The target was the ribonuclease P protein component from a Planctomycetota bacterium.

Target sequence: MHEYVADNKLRKEEKLLTRAQFDVVFKGGRSAGNKRLVVHCIENQLGHPRLGLVVSTRFGNAVERNRFKRRIREVFRTHKSDIGSHDVVVLPSKRPESRTSTFDELGESLMKLIQKLASSDVQPT

Starting minibinder sequence: EEYDFLYNSPELNIAFRAYAMAYYLEEQGMSPEEALKEAIALVKEQAKENGLSEKEVERAIKILIEEYQ

Here is the predicted structure of the unmutated complex.
């Protein structure tokens, strides 16, 4: 028996919220991207992942930005065990595919990029 | 189709982390011009920490500016 769909929201502890939390990822993280997404990732010590979303107003209007955020949150929420103890910042790429891709294409891109970053040796930088 | 840019190119890695910071700062209310200035400062700081040459720094800044447009 699976949990209700209404329990799809990220908990507060699963979000990057503060400038300082984002700065740790920007200053020390590792990055990968493709035509759909750019992902920045750093190991944390929490035993669970955290997600930060950065979507420029240049990406689209509020409806388009919120649609992107919602789709990335859903992939993140349903793949937390595969992500592990990482703080992850996700942005849409500047390429059209960040807007034109299907949900499945975005999800596949996100998880491939995260797996690429997580499978490498992590060194403090 | 799919290309993997960047964990093996330090100037691109730094440029894209700085680009992410600039957009984050804009979301927090900073003007685009000030956000870019902060991002360029991050590129220079990270380049110094990672021993990038002057040409690599210039390339990172160029990439940042092109992507931030």
């Amino acid at each position: 028996m699976h949990e209700y769909v209404a329990d799809n929201k990220l908990r507060k502890e699963e979000k990057l919220l503060t400038r300082a939390q984002f700065d740790v990822v920007f200053k020390g993280g590792r990055s990968a991207g493709n035509k759909r997404l750019v992902v920045h990732c750093i190991e944390n010590q929490l035993g669970h992942p955290r997600l930060g979303l950065v979507v420029s107003t240049r990406f689209g209007n509020a409806v388009e930005r919120n649609r992107f955020k919602r789709r990335i949150r859903e992939v993140f929420r349903t793949h937390k065990s595969d992500i592990g103890s990482h703080d992850v910042v996700v942005l849409p790429s500047k390429r059209p595919e960040s807007r034109t891709s299907t949900f499945d294409e975005l999800g596949e891109s996100l998880m491939k990029l995260i797996q690429k970053l997580a499978s490498s040796d992590v060194q403090p930088t | 189709e799919e290309y993997d840019f960047l964990y093996n190119s330090p100037e691109l890695n730094i440029a894209f982390r700085a680009y992410a910071m600039a957009y984050y700062l804009e979301e927090q209310g900073m003007s685009p011009e000030e956000a870019l200035k902060e991002a360029i400062a991050l590129v220079k700081e990270q380049a110094k920490e990672n021993g990038l040459s002057e040409k690599e720094v210039e390339r990172a800044i160029k990439i940042l500016i092109e992507e931030y447009q």

All structures and binding outcomes described here were predicted by computation, and none was measured in an experiment.

Trial 1 made Ala20Gln + Glu27Ile + Gln69Asp in the starting binder. Ala20 had rested against target Phe26, His40 and Leu91, Glu27 had hydrogen-bonded to the backbone of target Val55, and Gln69 had grazed target Arg58 and Lys94. Predicted binding was much weaker. Gln20 hydrogen-bonded to His40 but left Phe26, Ile27 lay against target Val54 without the Val55 bond, and binder Phe5 and Arg17 each lost a hydrogen bond. Crowding at position 20 or lost polarity at 27 may have been responsible.

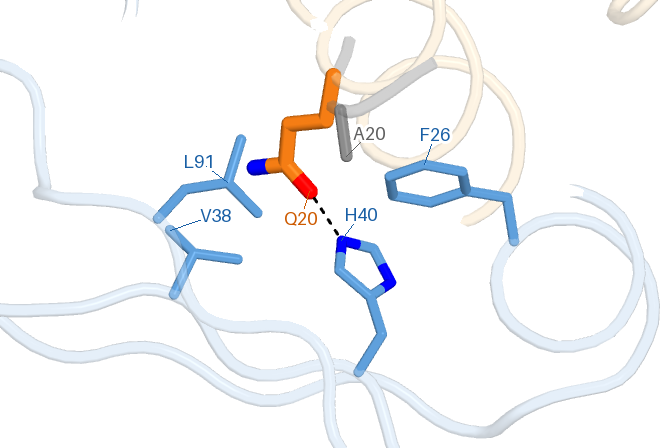
Ala20Gln beside target Phe26, Val38, His40 and Leu91, with the old side chain gray, the new one orange and target residues blue. Each close-up shows one of several predicted models, with close polar atoms joined by dashes; the text goes by what most predictions agree on, which may be fewer bonds.

Trial 2, Tyr3Ser, removed a ring in the binder's opening loop that had leaned on target Lys35. Predicted binding held level, and the starting design remained the incumbent. Ser3 only brushed target Gly33 and Asn34, suggesting that the Lys35 contact contributed little.

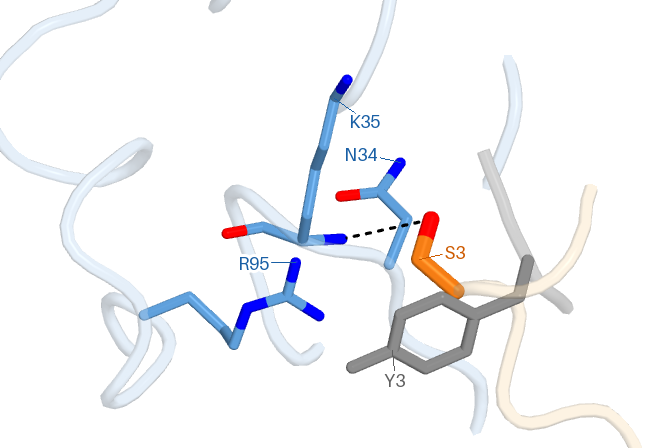
Tyr3Ser with target Asn34, Lys35 and Arg95.

Trial 3 was Phe16Gln, at a second-helix position that had scarcely reached target His40. The change made no appreciable difference to predicted binding and was not kept. Gln16 was equally distant, so the ring had probably been peripheral.

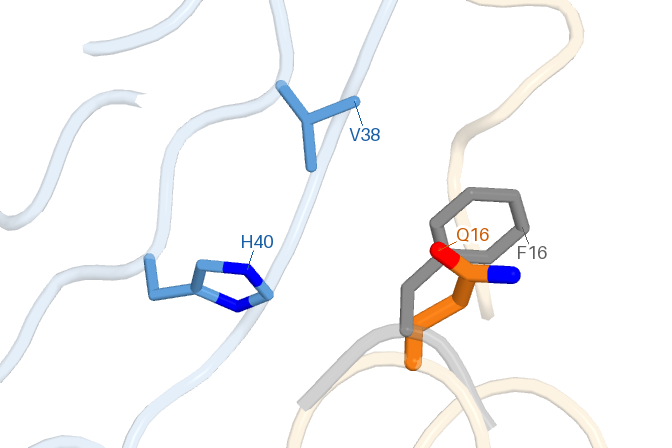
Phe16Gln near target Val38 and His40.

In trial 4, Leu42Glu replaced a third-helix side chain that had lain against target Lys27. Predicted binding was about the same, and the incumbent stayed. Glu42 formed a salt bridge with Lys27, which may simply have made up for the lost nonpolar contact.

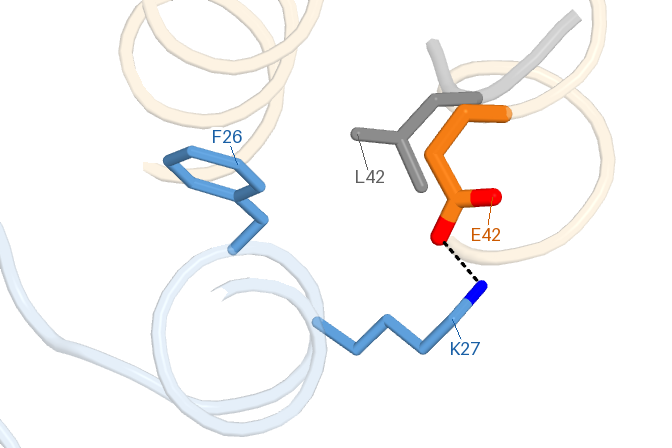
Leu42Glu beside target Phe26 and Lys27.

Trial 5, Glu27Asp, shortened the second-helix acid that had bonded to the backbone of target Val55. This left predicted binding essentially unchanged, and Glu27 was retained. Asp27 came only into glancing contact with Val55, so that hydrogen bond appeared dispensable, at least with the negative charge preserved.

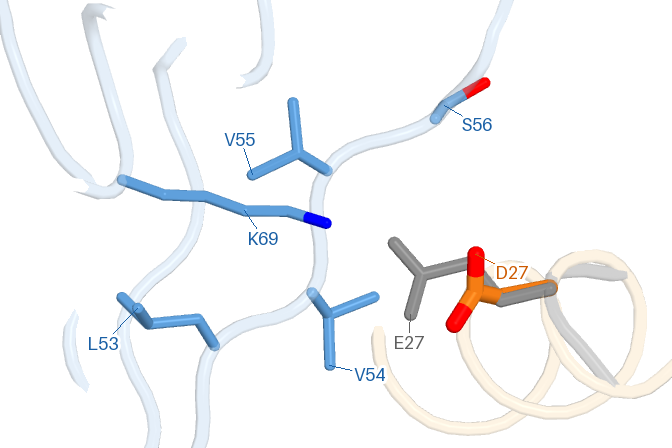
Glu27Asp with target Val54, Val55, Ser56 and Lys69.

Trial 6 made Glu1Ser at the binder's N-terminus, where the glutamate had no lasting contact with the target. Predicted binding became stronger, and this variant became the incumbent. Ser1 made no lasting contact either, leaving the gain unexplained by the interface.

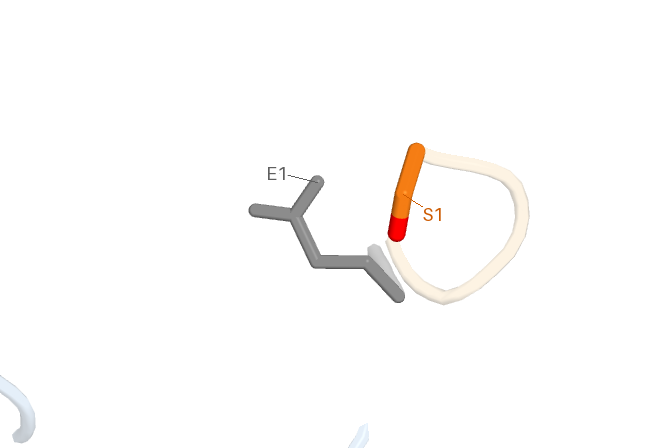
Glu1Ser, with the old binder laid onto the new pose and no target residue near enough to draw.

Trial 7 combined Met21Lys + Glu26Ser + Glu27Lys in the second helix. Met21 had touched target Phe26, Glu26 had paired with target Arg58, and Glu27 had met target Val54 and Val55. Predicted binding was far weaker, and no reliable bound structure emerged. Removing acids and adding lysines plausibly caused repulsion from this basic surface, though the substitutions could not be judged separately.

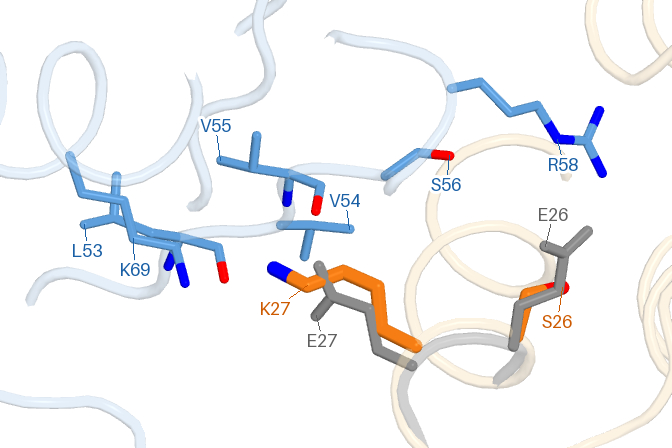
Glu27Lys and Glu26Ser laid onto the earlier pose, near target Val54, Val55, Arg58 and Lys69.

Trial 8 was Asp4Glu + Tyr7Gly + Ala20Gly. In the first helix, Asp4 had formed a salt bridge with target Lys116, while Tyr7 had bonded backbone to backbone with target Ser31 and lain against target Leu117 and Ser120. Ala20 had occupied its site at target Phe26, His40 and Leu91. Little changed in predicted binding, and the incumbent stood. Glu4 moved to target Asn34 and both glycines made only faint contact. Binder Tyr19 newly met target Val38, perhaps compensating in part.

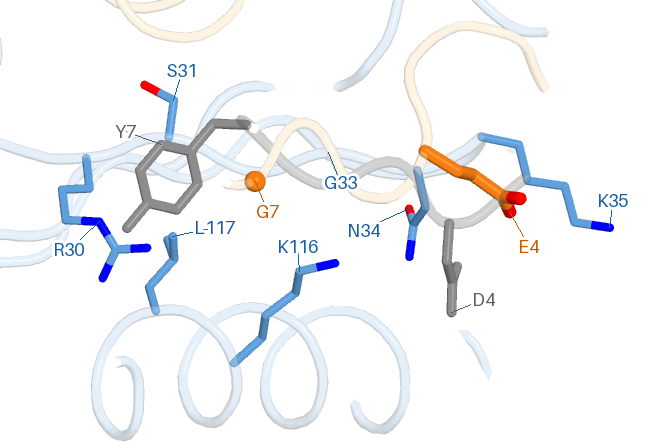
Asp4Glu and Tyr7Gly among target Ser31, Asn34, Lys116 and Leu117.

Trial 9 brought together Tyr3Glu + Glu27Asp + Leu42Lys. Tyr3 had touched target Lys35 and Arg95, Glu27 target Val54 and Val55, and Leu42 target Lys27. The variant was predicted to bind more weakly. Glu3 and Asp27 only skimmed the target, and Lys42 lost steady contact. Because Glu27Asp alone and serine at position 3 had been tolerated earlier, repulsion between Lys42 and target Lys27 was a reasonable but unproven suspect.

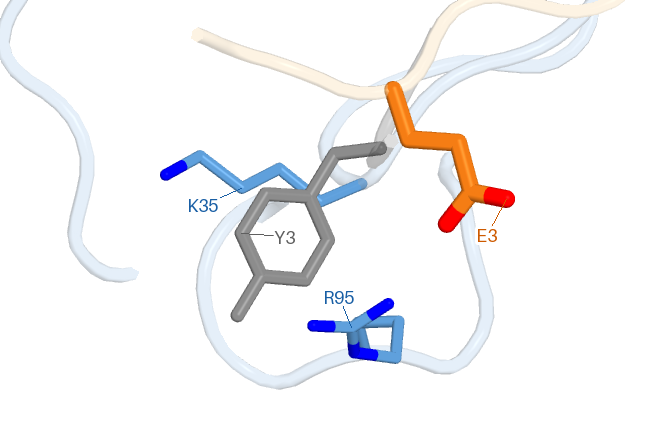
Tyr3Glu with target Lys35 and Arg95.

Trial 10, Arg17Asn, changed a second-helix residue that had hydrogen-bonded to the backbone of target Phe26, Lys27 and Gly29. Stronger predicted binding made this the new incumbent. Asn17 kept the bonds to Phe26 and Gly29 and added one to target His40, while binder Asn13 gained hydrogen bonds to target Gly29 and Ser31. The compact, neutral amide probably let the helix settle against this stretch while removing a positive charge from a basic neighborhood.

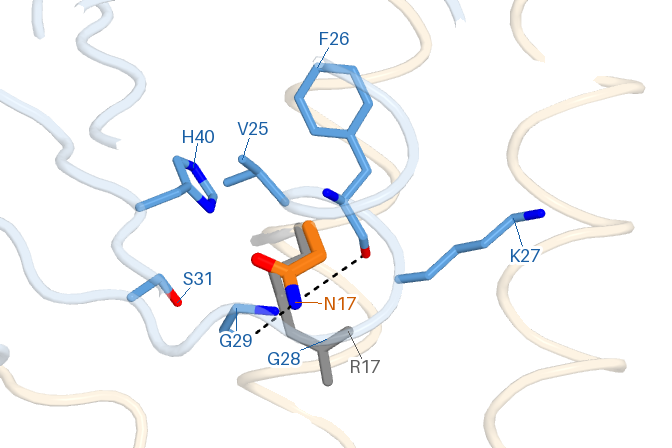
Arg17Asn with target Phe26, Lys27, Gly29, Ser31 and His40.

Trial 11 made Tyr24His + Glu27Phe + Gln46Asn. Tyr24, in the second helix, had nestled among target Arg19, Phe22, Phe26 and Val54, hydrogen-bonding to the Arg19 backbone. Glu27 by then paired with target Lys69, and Gln46 touched target Lys27. Predicted binding came out much weaker, without a dependable pose. Histidine may have filled the largely hydrophobic tyrosine site poorly, and phenylalanine could not supply the salt bridge, but neither effect was isolated.

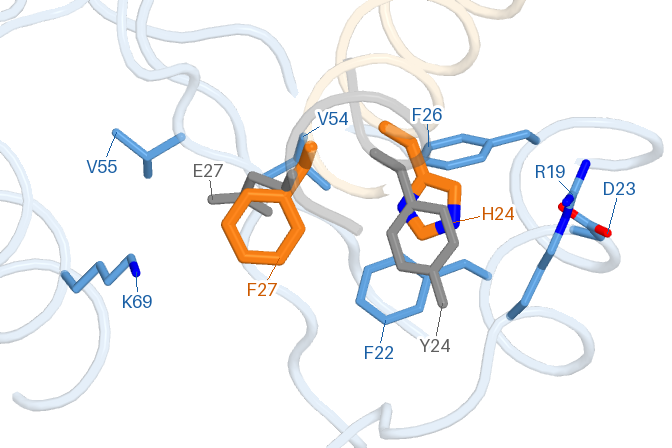
Tyr24His and Glu27Phe near target Arg19, Phe22, Phe26, Val54 and Lys69.

Trial 12 joined Glu2Leu + Asp4Glu + Ala20Asn. Glu2 had been clear of the target, Asp4 had paired with target Lys116, and Ala20 had sat against target Phe26, His40 and Leu91. The result was far weaker predicted binding. Asn20 hydrogen-bonded to His40, but Leu2 and Glu4 held no steady contact, and binder Tyr7 and Asn13 lost bonds to target Ser31 and Gly29, respectively. Since Asp4Glu had been tolerated in trial 8, the likelier cause was a larger, polar residue at position 20 displacing the binder, echoing trial 1.

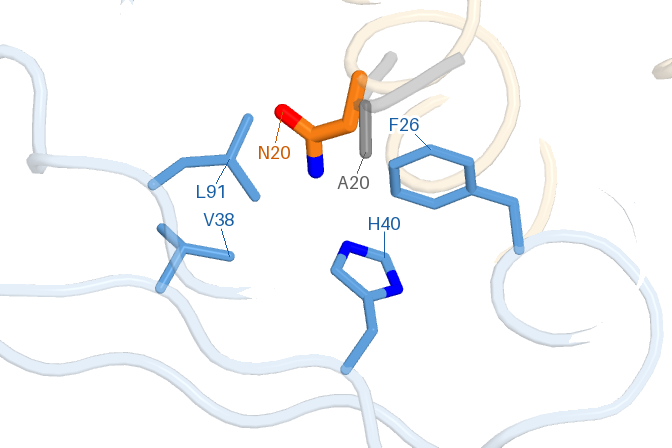
Ala20Asn beside target Phe26, Val38, His40 and Leu91.

Trial 13, Glu38Arg, reversed the charge of a third-helix residue just within reach of target Arg19. Predicted binding hardly moved, and the substitution was dropped. Arg38 sat close to the like-charged Arg19, a pairing perhaps softened by solvent at the edge of the interface.

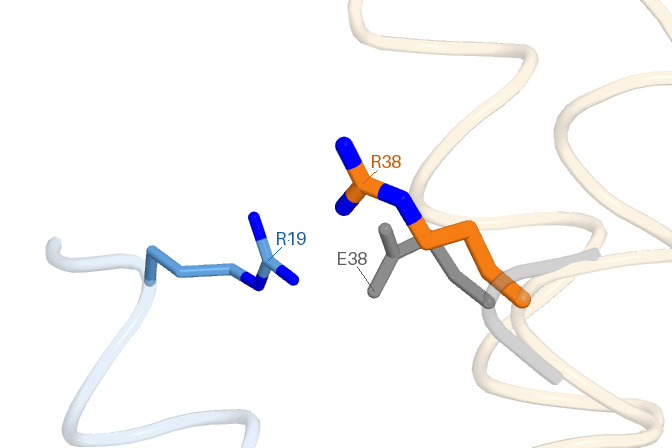
Glu38Arg with target Arg19.

In trial 14, Met21Phe put a ring where methionine had rested on target Phe26. With predicted binding about equal, the incumbent remained. Phe21 touched both Phe26 and target Arg19, but binder Leu42 and Leu25 lost their respective contacts with those residues, so the ring seemed merely to redistribute the packing.

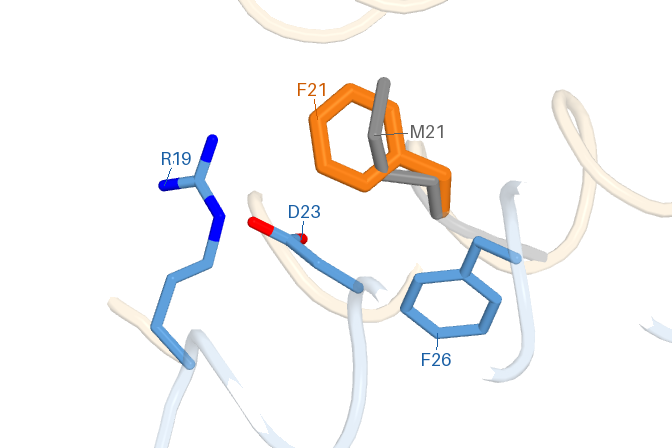
Met21Phe with target Arg19, Asp23 and Phe26.

Trial 15 was Ser1Asn + Phe5Met + Glu27Arg. Ser1 had grazed target Lys112, Phe5 had bonded backbone to backbone with target Gly33, and Glu27 had paired with target Lys69. The variant was much weaker in predicted binding and yielded no trustworthy complex. Arginine facing Lys69 was a likely cause, consistent with the other variants that removed this acid, although each carried additional substitutions.

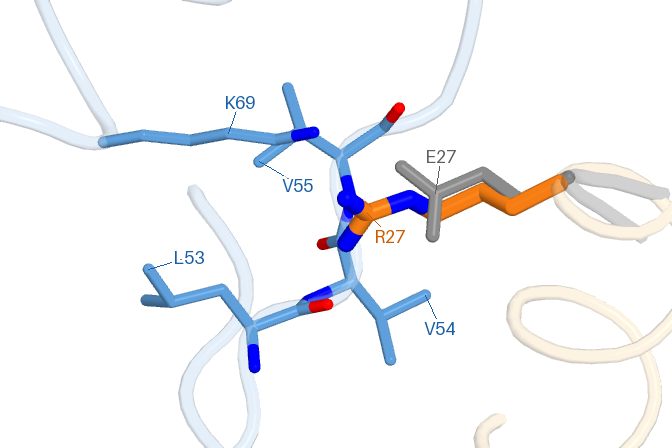
Glu27Arg laid onto the earlier pose, near target Val54, Val55 and Lys69.

Trial 16 combined Asn8Lys + Tyr23Leu + Tyr68Phe. Asn8 had made no lasting contact, Tyr23 had lain against target Ser56, Arg58 and Leu91, and fourth-helix Tyr68 had met Arg58 through packing and a backbone hydrogen bond. Predicted binding was stronger, and all three substitutions entered the incumbent. Lys8 stayed off the target, Leu23 touched only Arg58, and Phe68 preserved the tyrosine's contacts. Binder Glu38 gained a salt bridge with target Arg19. Less bulk near Arg58 may have eased the fit, but no single substitution could be credited.

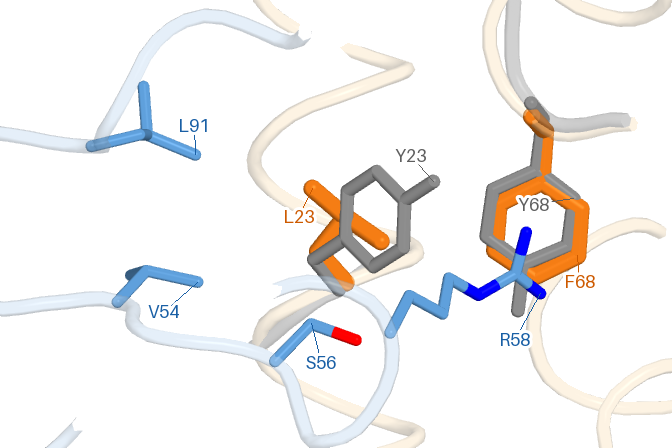
Tyr23Leu and Tyr68Phe with target Val54, Ser56, Arg58 and Leu91.

Trial 17 made Tyr3Ser + Met21Tyr + Leu42Met. Tyr3 now lay against target Gly33 and bonded to its backbone, Met21 touched target Phe26, and Leu42 touched target Phe26 and Lys27. Predicted binding turned out weaker. Ser3 lost the Gly33 bond, Tyr21 added a hydrogen bond to target Arg19 and contact with target Asp23, and Met42 kept the leucine's partners. Tyr3 may have mattered more than in trial 2, or the other substitutions may have fitted poorly around Phe26.

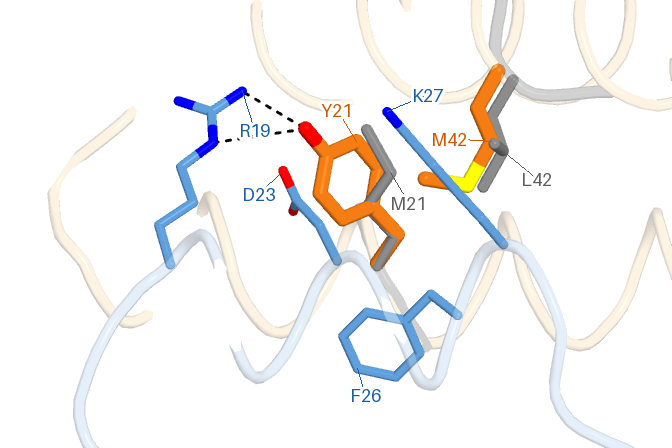
Met21Tyr and Leu42Met near target Arg19, Asp23, Phe26 and Lys27.

Trial 18, Phe5Tyr, added a hydroxyl to a first-helix ring that by then only brushed target Lys116. Predicted binding was much as before, and Phe5 stayed. Tyr5 found no steady partner, as might be expected at a position that had become peripheral.

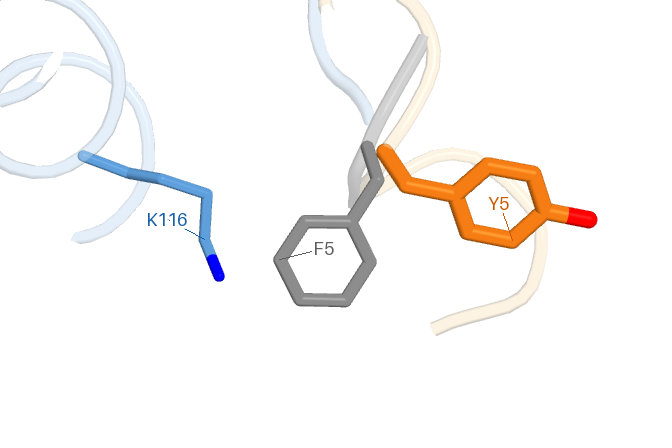
Phe5Tyr with target Lys116.

The best design was the incumbent from trial 16, carrying Glu1Ser + Asn8Lys + Arg17Asn + Tyr23Leu + Tyr68Phe. Its predicted binding was far stronger than that of the starting binder, and its interface was modelled with confidence.

Final sequence: SEYDFLYKSPELNIAFNAYAMALYLEEQGMSPEEALKEAIALVKEQAKENGLSEKEVERAIKILIEEFQ

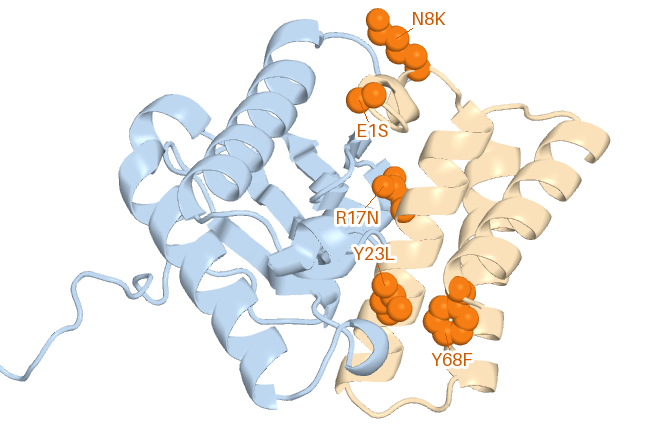
The final complex, with the target pale blue, the binder pale orange and side chains that differ from the start as orange spheres.

The predictions favored a binder whose second helix covered the hydrophobic patch around target Phe26. That meant a small residue at position 20 against target Phe26, His40 and Leu91, a nonpolar methionine or phenylalanine at 21, and tyrosine at 24 reaching target Phe22 and Val54. Asparagine at 17 was the clearest gain at the interface, working with binder Asn13 to hydrogen-bond along target Phe26, Gly29, Ser31 and His40. Binder residues 3, 4 and 7 added backbone bonds to target Gly33 and Ser31, though Asp4 and Tyr7 had tolerated replacement earlier.

Around this center, the favored design answered the target's positive charges with acids: Glu26 for Arg58, Glu27 for Lys69, Glu67 for Lys94 and, less critically, Glu38 for Arg19. Nonpolar Leu23 and Phe68 flanked target Arg58, and either leucine or glutamate at 42 suited target Lys27. The predictions argued against losing the acid at 27, placing larger amides at 20, and introducing lysine at 21 or 42, although all of those warnings came from combined substitutions. An added hydrogen bond or salt bridge did not by itself ensure stronger predicted binding.